# Designing an antibody against a DUF5318 protein

The surface this antibody covers on its target, a DUF5318 domain-containing protein from Actinomycetota, has two neighbouring patches. One is mostly polar, built around the end of a helix and the loop that follows it. The other is greasier, with a tryptophan on a strand, a proline in a loop, and a valine and methionine on another helix. The binder is an Fv, whose heavy chain faces the polar patch while its light chain mainly covers the greasy one.

Target sequence: MLATVDYTLAKRALLNDVRTGMTSWTDVCDAHPELMRAAKHVGESSRRDCPVCSKTKLRLVTYVYGDGLREENGRVWPLDVGLSMAADRPGSWCYVVEVCVECQWNHLSEAFVARAV

Starting antibody: VH: EVQLQESGPSLVKPSQTLSLTCSVTGDTDTFHGVSWIRKFPGNKLEYMGYIEDTGDTEYHPSLKSRISITRDTSKNQYYLQLNSVTTEDTATYYCASIKHDVWGAGTTVTVSS VL: DIVLTQSPATLSVTPGDSVSLSCRASQSVGKQLHWYQQKSHESPRLLIKYASYRASGIPSRFSGSGSGTDFTLSINSVETEDFGMYFCQQVDSDPYTFGGGTKLEIK

Structure prediction before any mutation:
Amino acid sequence: MLATVDYTLAKRALLNDVRTGMTSWTDVCDAHPELMRAAKHVGESSRRDCPVCSKTKLRLVTYVYGDGLREENGRVWPLDVGLSMAADRPGSWCYVVEVCVECQWNHLSEAFVARAV
Amino acid sequence: EVQLQESGPSLVKPSQTLSLTCSVTGDTDTFHGVSWIRKFPGNKLEYMGYIEDTGDTEYHPSLKSRISITRDTSKNQYYLQLNSVTTEDTATYYCASIKHDVWGAGTTVTVSS
Amino acid sequence: DIVLTQSPATLSVTPGDSVSLSCRASQSVGKQLHWYQQKSHESPRLLIKYASYRASGIPSRFSGSGSGTDFTLSINSVETEDFGMYFCQQVDSDPYTFGGGTKLEIK
Repeated sequence: MLATVDYTLAKRALLNDVRTGMTSWTDVCDAHPELMRAAKHVGESSRRDCPVCSKTKLRLVTYVYGDGLREENGRVWPLDVGLSMAADRPGSWCYVVEVCVECQWNHLSEAFVARAV
Repeated sequence: EVQLQESGPSLVKPSQTLSLTCSVTGDTDTFHGVSWIRKFPGNKLEYMGYIEDTGDTEYHPSLKSRISITRDTSKNQYYLQLNSVTTEDTATYYCASIKHDVWGAGTTVTVSS
Repeated sequence: DIVLTQSPATLSVTPGDSVSLSCRASQSVGKQLHWYQQKSHESPRLLIKYASYRASGIPSRFSGSGSGTDFTLSINSVETEDFGMYFCQQVDSDPYTFGGGTKLEIK
């Protein structure tokens, strides 16, 4: 059984703040270099345009957190690898992140955990 | 599905420039760029470098002074140039997707006078 | 550059045997290690990604394990189509590097 969190409303609120000038686009287009490298090399292409620059499709990667991951805890992974890692370790969280490789927009898309029965 | 195919000369003279083309066909929506890898006689593989669909490149330090990897997005083609070749550049040259899950068939290049 | 040392250089087995191939990195690469098969006159084929995750379409008799500096590719019950070269590759640090390969051959 999976518990899931959807970040669509949080994303919409943040983008409204950018559109109205309450938040600078440079404050939201700030993907860490490790995240950018992962998105460029192993990111899964989505069908959604970047909501800030509109120049390219967003790419999806994962972060995985949990007991038993040791030095791999909190690192970025390809979508399929991250999902498999979380499934192998009940109680681990998988965070799906969308990234724009053009402008460095990044935001959580969803998070979930596999639960032991 | 994406397919990759290398093309170019099979024989190059020492001191000349080796120029190869990687042609990409199929479903390119998920294609993010090309790596170039070569296999020497004796089964040694060398990662030469890559170019991402954003245009960013990275080269093996030992090749940096004489390698160029470029692209033509309108043709879905990626190019390798290796300047000032010697007989030690004789190898089978492969292009591969950046995720390394799709490879071309390879093209053997001999550097000889 | 990170050096990957594969052993043994050659492994002679009978179909049906189970085997393990070793790859040792000169420094930790975490789980950033891939395994490839290359048969004669073919291009490399990705088998295992990130130390332990089978690539799409790879039979379950192939498995990978390890982290850090020591990695193993296991083939449970070798089949005749499995003979050929096997290479490891690290993707932790630029430049990416390959091991020297292990030849799996029929006894």

Residues are numbered sequentially along each chain, without a standard antibody scheme. All structures here are modelled, and the effects on binding are computed estimates that no experiment has tested. Each trial mutates the incumbent, the best design so far, and is compared with it.

Trial 1. What happens with heavy-chain D29T + light-chain Y50W? Prediction: the variant is expected to be a much weaker binder, and the incumbent stays. Heavy-chain Asp29, in CDR-H1, only grazes target Ser45, whereas light-chain Tyr50, in CDR-L2, rests against target Trp77, Pro78 and Val81. The variant cannot be placed reliably on the target, so its contacts are unknown. A bulkier tryptophan may crowd the greasy patch, but either mutation could be responsible.

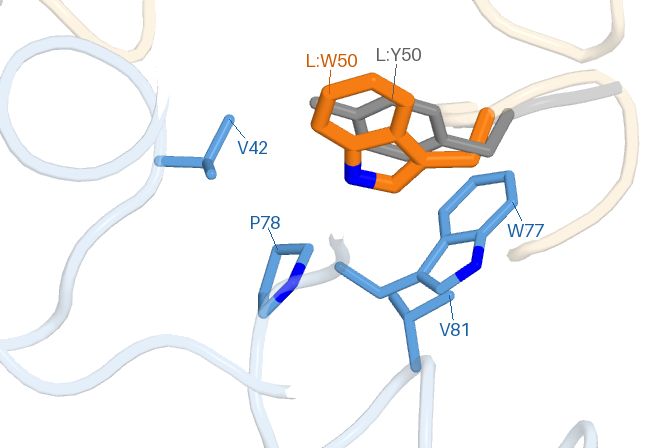
Light-chain Y50W, with the old side chain in gray, the new one in orange, and target Val42, Trp77, Pro78 and Val81 in blue. The close-ups each come from a single predicted structure, whose polar contacts are dashed; the text follows the consensus of the predictions, so the two can differ.

Trial 2. How does light-chain Y53H fare? Prediction: it is predicted to bind far worse and is dropped. This CDR-L2 tyrosine lies across Val81, Ser84 and Met85 on a target helix. Histidine keeps a ring, but a smaller, more polar one that probably covers this surface less well. No dependable model of the complex emerges to confirm that.

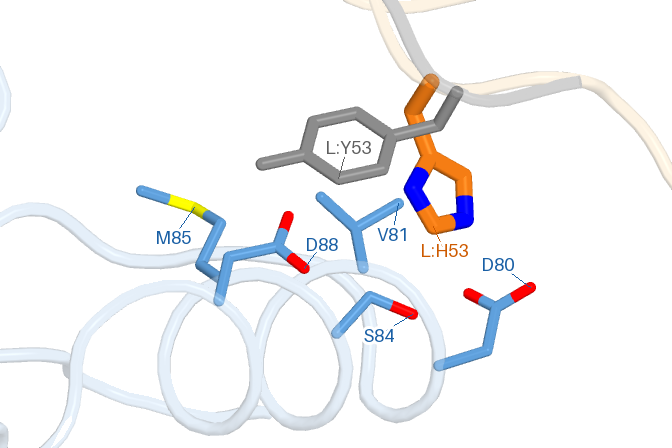
Light-chain Y53H, overlaid on the incumbent's pose, near target Val81, Ser84 and Met85.

Trial 3. What does heavy-chain K99I do? Prediction: predicted affinity falls, so lysine stays. In CDR-H3, Lys99 merely brushes target Val42 and Gly43, and the variant's binding position is uncertain, so the contacts do not explain the loss. A flexible, charged side chain may suit this polar edge better than a branched, greasy one.

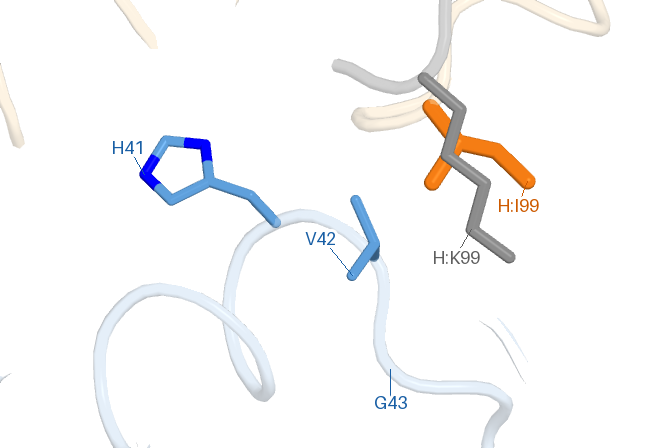
Heavy-chain K99I beside target His41, Val42 and Gly43.

Trial 4. What is the effect of light-chain Y53G? Prediction: predicted affinity falls sharply, and the mutation is discarded. Glycine removes the entire side chain that covers target Val81, Ser84 and Met85, and it gives the backbone more freedom. With no trustworthy bound structure, lost packing and a looser loop are both plausible causes.

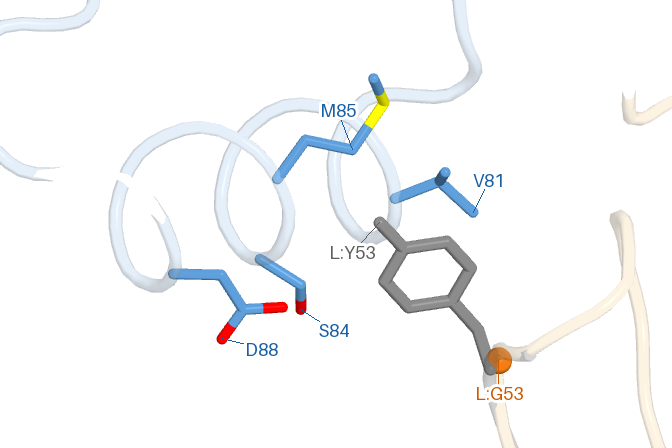
Light-chain Y53G, superimposed on the incumbent's pose, with target Val81, Ser84, Met85 and Asp88.

Trial 5. What comes of heavy-chain D53S + light-chain Y53H? Prediction: the pair is predicted to bind much worse, leaving the incumbent in place. Heavy-chain Asp53, in CDR-H2, forms a salt bridge with target Arg59, for which neutral serine lacks the charge. The new contacts cannot be read with confidence. Since light-chain Y53H is already very costly alone, this trial says little about the serine.

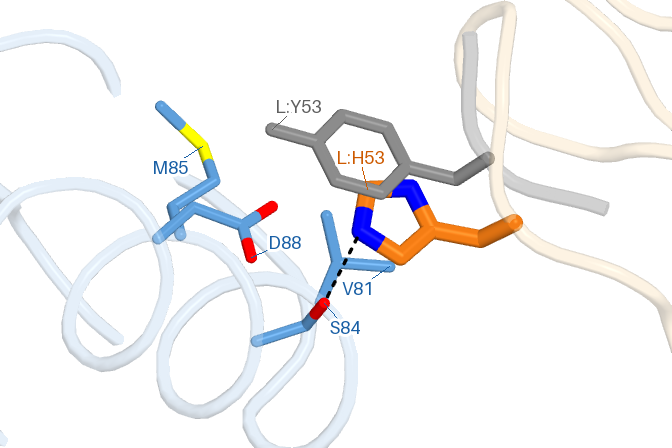
Light-chain Y53H near target Val81, Ser84, Met85 and Asp88.

Trial 6. How does the design respond to heavy-chain I98T? Prediction: a far weaker binder is expected, and isoleucine is retained. Ile98, in CDR-H3, presses against target His41. Threonine branches similarly but is shorter and carries a hydroxyl. The variant settles into no clear binding mode, though the result suggests that the histidine ring benefits from a nonpolar neighbour here.

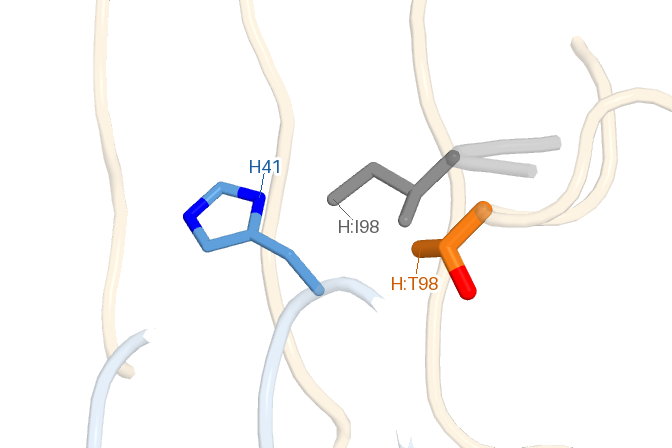
Heavy-chain I98T next to target His41.

Trial 7. What about heavy-chain T30I + light-chain Y96F? Prediction: predicted affinity drops steeply, and neither mutation is kept. Heavy-chain Thr30, in CDR-H1, sits against target Ser45, while light-chain Tyr96, in CDR-L3, hydrogen-bonds to target His41. Phenylalanine lacks the hydroxyl for that bond, and isoleucine brings a greasy group to a polar spot. Either could matter, and the modelled complex is too uncertain to decide.

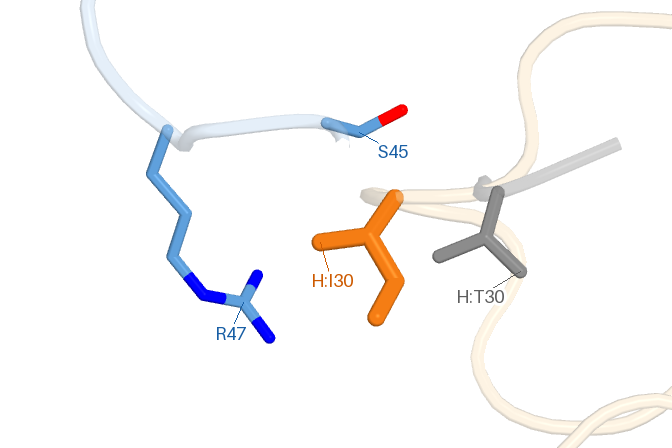
Heavy-chain T30I with target Ser45 and Arg47.

Trial 8. Where does light-chain Y53R lead? Prediction: the variant is predicted to bind far worse and is set aside. Arginine has ample reach, but it is charged and flexible where tyrosine offers target Val81, Ser84 and Met85 a broad ring. Again there is no reliable placement. Together with histidine and glycine, it suggests a preference for tyrosine's shape and largely nonpolar face.

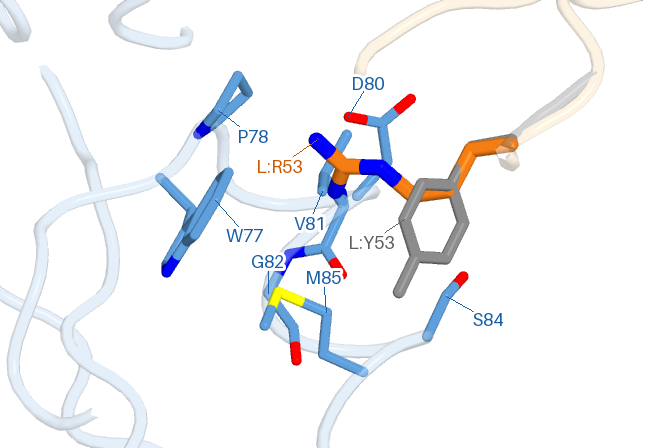
Light-chain Y53R, laid onto the incumbent's pose, near target Trp77, Asp80, Val81, Ser84 and Met85.

Trial 9. What happens with light-chain K31L + D94E? Prediction: predicted affinity rises sharply, and this variant becomes the incumbent. In CDR-L1, Lys31 makes a backbone hydrogen bond with target Glu72 and leans on target Trp77; leucine packs against both residues. In CDR-L3, Asp94 has a salt bridge to target Arg37, whereas glutamate finds no lasting contact. Heavy-chain His32 also loses its hydrogen bond to target Arg59. A nonpolar partner for the tryptophan may outweigh these polar losses, although neither mutation is tested alone.

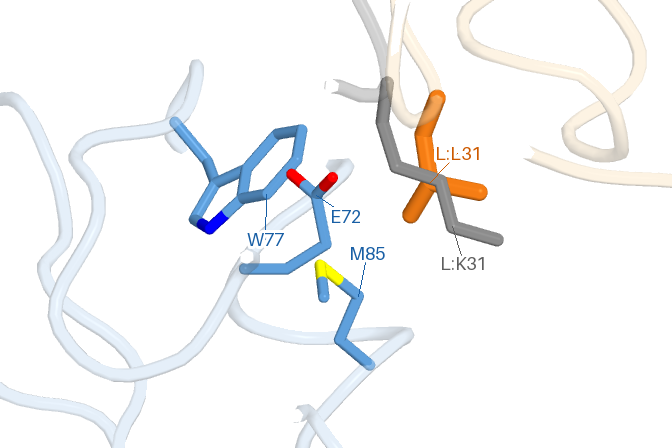
Light-chain K31L beside target Glu72, Trp77 and Met85.

Trial 10. How does heavy-chain H32N fare? Prediction: it is predicted to bind better and is carried forward. In the incumbent, this CDR-H1 histidine hydrogen-bonds to target Ser45 and the Gly43 backbone, and rests on target Arg59. Asparagine keeps the Gly43 bond and trades the others for a bond to the target's Lys40 backbone and packing against its His41. The compact amide, able to donate and accept hydrogen bonds, seems a closer match for the exposed backbone at the helix end.

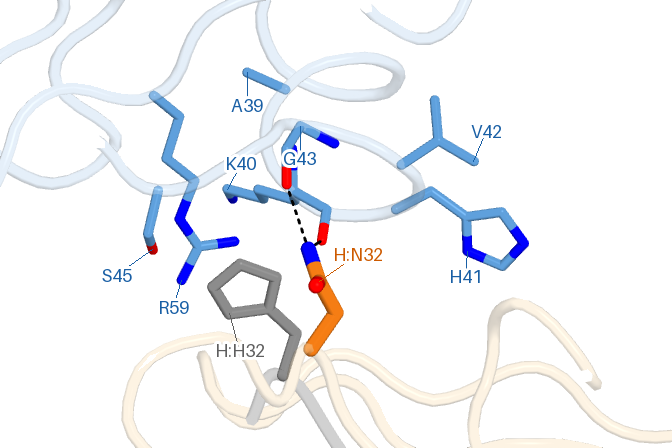
Heavy-chain H32N among target Lys40, His41, Gly43, Ser45 and Arg59.

Trial 11. What follows from heavy-chain D53R + light-chain Y53H? Prediction: this is expected to be a much weaker binder, so the incumbent holds. Heavy-chain Arg53 hardly reaches target Arg59, and the salt bridge is gone. Light-chain His53 still meets target Val81 and Ser84, even hydrogen-bonding to the serine, but lacks tyrosine's contact with Met85 and its hydrogen bond in this incumbent to target Arg89. Heavy-chain Asn32 loses its bonds to the target backbone, and heavy-chain Glu52 its bond to target His41. New contacts, including a salt bridge from heavy-chain Asp27 to target Arg47, apparently do not compensate.

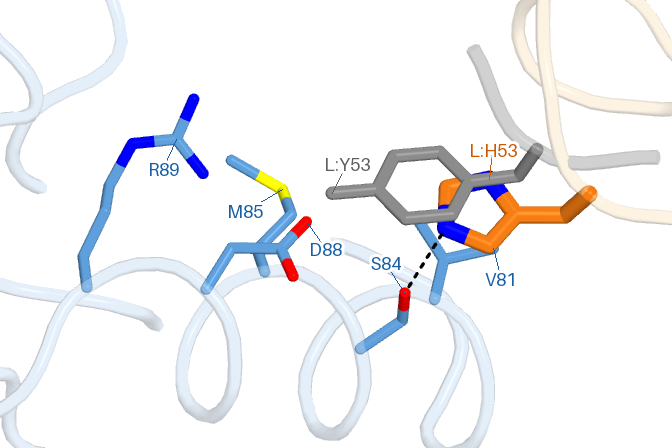
Light-chain Y53H with target Val81, Ser84, Met85 and Arg89.

Trial 12. What do heavy-chain E52D + light-chain Y53F do together? Prediction: predicted affinity falls a long way, and both are dropped. Heavy-chain Glu52, in CDR-H2, lies against target Lys40 and His41 and hydrogen-bonds to the latter; the shorter aspartate only skims Lys40. Light-chain Phe53 keeps target Val81 and Ser84 but loses Met85 and Arg89. Heavy-chain Asn32 again lets go of the target backbone. Conservative swaps can evidently unsettle a modelled interface, though their shares cannot be separated here.

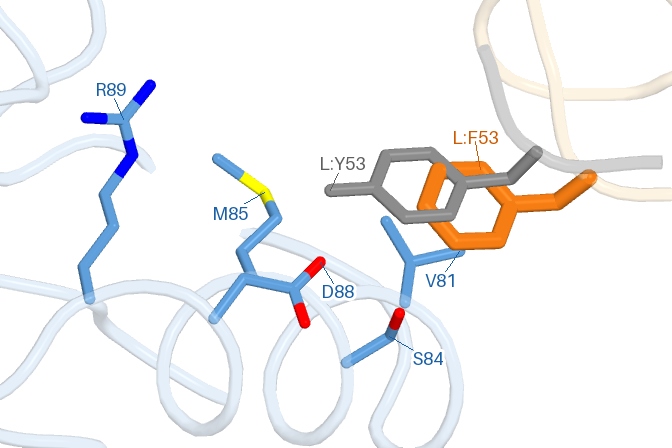
Light-chain Y53F facing target Val81, Ser84, Met85 and Arg89.

Trial 13. What is the effect of light-chain S28K + K49R? Prediction: the pair is predicted to bind far worse and is not adopted. In CDR-L1, Lys28 turns serine's glancing contact with target Glu71 into a salt bridge, while framework Arg49 preserves lysine's bridge to target Asp80. These local contacts do not explain the result. The cause may lie across the interface, where the heavy chain gains salt bridges but its Asn32 loses the target backbone bonds and its Glu52 the bond to target His41.

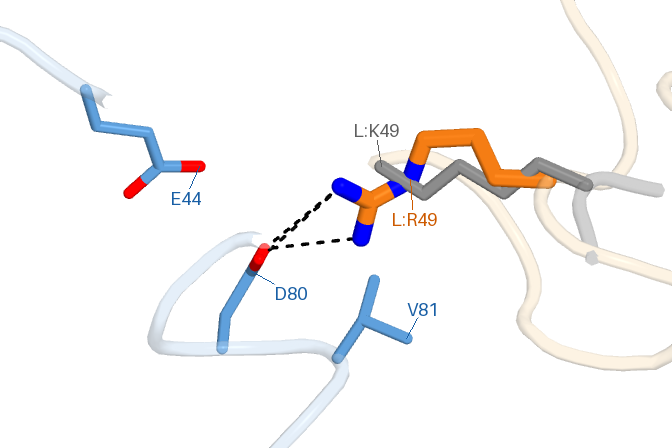
Light-chain K49R near target Glu44, Asp80 and Val81.

Trial 14. What comes of light-chain L31F + Y53L? Prediction: a weaker binder is expected, and the incumbent is unchanged. Phe31 keeps leucine's contacts with target Glu72 and Trp77 and also reaches Met85. Leu53 holds on to target Val81 and Ser84 but gives up Met85 and Arg89, and heavy-chain Thr54 parts from target Val101. The loss is milder than in other trials replacing this tyrosine, perhaps because Phe31 takes over covering the methionine.

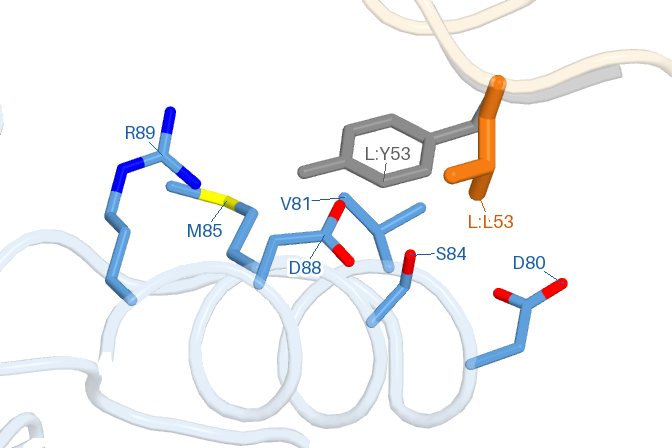
Light-chain Y53L alongside target Val81, Ser84, Met85 and Arg89.

Trial 15. What about heavy-chain D53R + H100G? Prediction: predicted affinity rises, and both mutations join the incumbent. The contacts at these positions do not explain why. Arg53 replaces a salt bridge with a positive charge near target Arg59, normally a repulsive arrangement, and CDR-H3 position 100 has no persistent target contact before or after. Elsewhere, heavy-chain Asp29 gains a backbone hydrogen bond with target Ser45, and heavy-chain Asn32 now touches target Val42. Glycine may let the loops settle differently, but neither mutation can be credited separately.

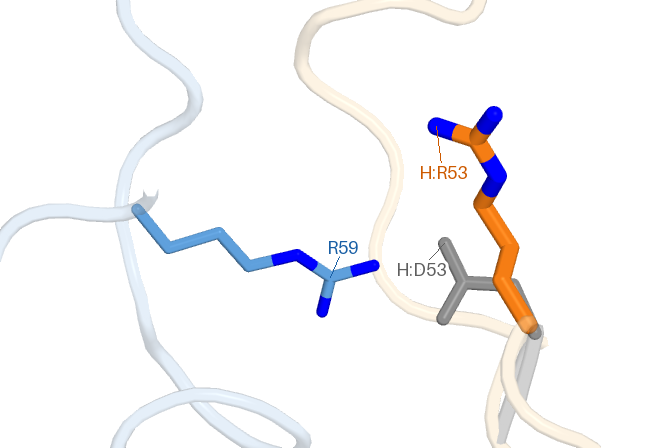
Heavy-chain D53R beside target Arg59.

Trial 16. How does the design respond to heavy-chain N32L + light-chain K49N? Prediction: it is predicted to bind much worse, and both are discarded. Leucine's side chain cannot reproduce asparagine's hydrogen bonds to the backbone of target Lys40 and Gly43, and neutral light-chain Asn49 cannot form lysine's salt bridge with target Asp80. Either loss could contribute, but no convincing bound structure is available to show it.

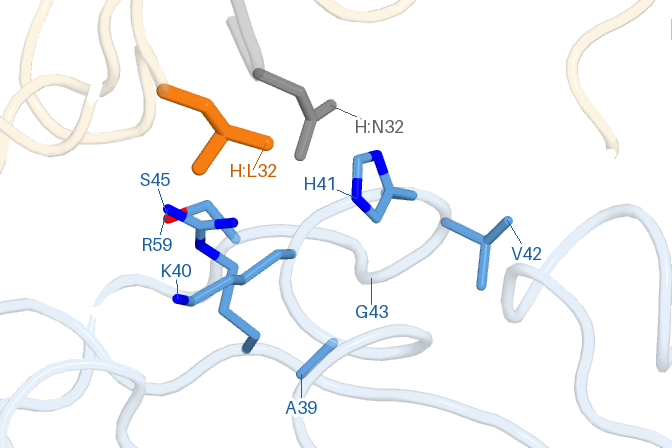
Heavy-chain N32L among target Lys40, His41, Val42 and Gly43.

The best design overall comes from trial 15. It carries heavy-chain H32N + D53R + H100G and light-chain K31L + D94E, has a confidently modelled interface, and is predicted to bind far better than the starting antibody.

Final antibody: VH: EVQLQESGPSLVKPSQTLSLTCSVTGDTDTFNGVSWIRKFPGNKLEYMGYIERTGDTEYHPSLKSRISITRDTSKNQYYLQLNSVTTEDTATYYCASIKGDVWGAGTTVTVSS VL: DIVLTQSPATLSVTPGDSVSLSCRASQSVGLQLHWYQQKSHESPRLLIKYASYRASGIPSRFSGSGSGTDFTLSINSVETEDFGMYFCQQVDSEPYTFGGGTKLEIK

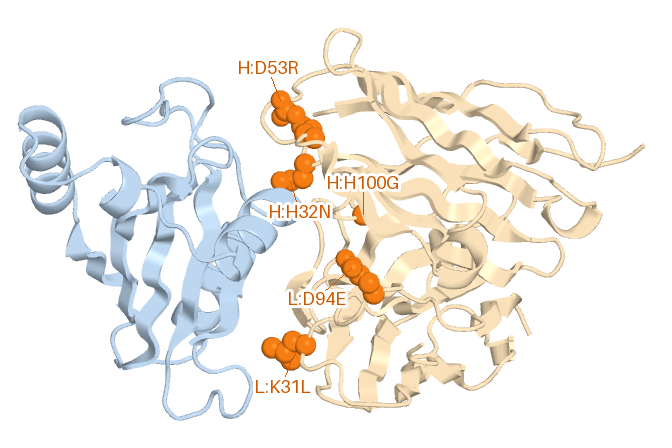
The whole final complex, with the target in pale blue, the antibody in pale orange, and side chains that differ from the start as orange spheres.

On the polar patch, the predictions favor surrounding target His41 with both packing and hydrogen bonds. Heavy-chain Ile98 and Tyr50 supply nonpolar surface, while heavy-chain Glu52 and light-chain Tyr96 supply polar groups with enough reach. At heavy-chain position 32, they favor a small amide that bonds to the target backbone. Heavy-chain position 99 does better as lysine than isoleucine, and pairs with target Glu44 in the final model.

On the greasy patch, they favor tyrosine at light-chain position 53, lying over target Val81, Ser84 and Met85: every variant replacing it is predicted to bind worse. The best design also flanks target Trp77 with light-chain Tyr50 and a nonpolar Leu31, and keeps light-chain Lys49 opposite target Asp80.

The predictions argue against shrinking or charging light-chain Tyr53, making heavy-chain Ile98 smaller and polar, or disturbing the hydrogen bonds around target His41. They also caution against judging a design by its salt bridges, since predicted affinity can fall as these form and rise as they break. Close packing and well-placed hydrogen bonds appear to be the better guide on this surface.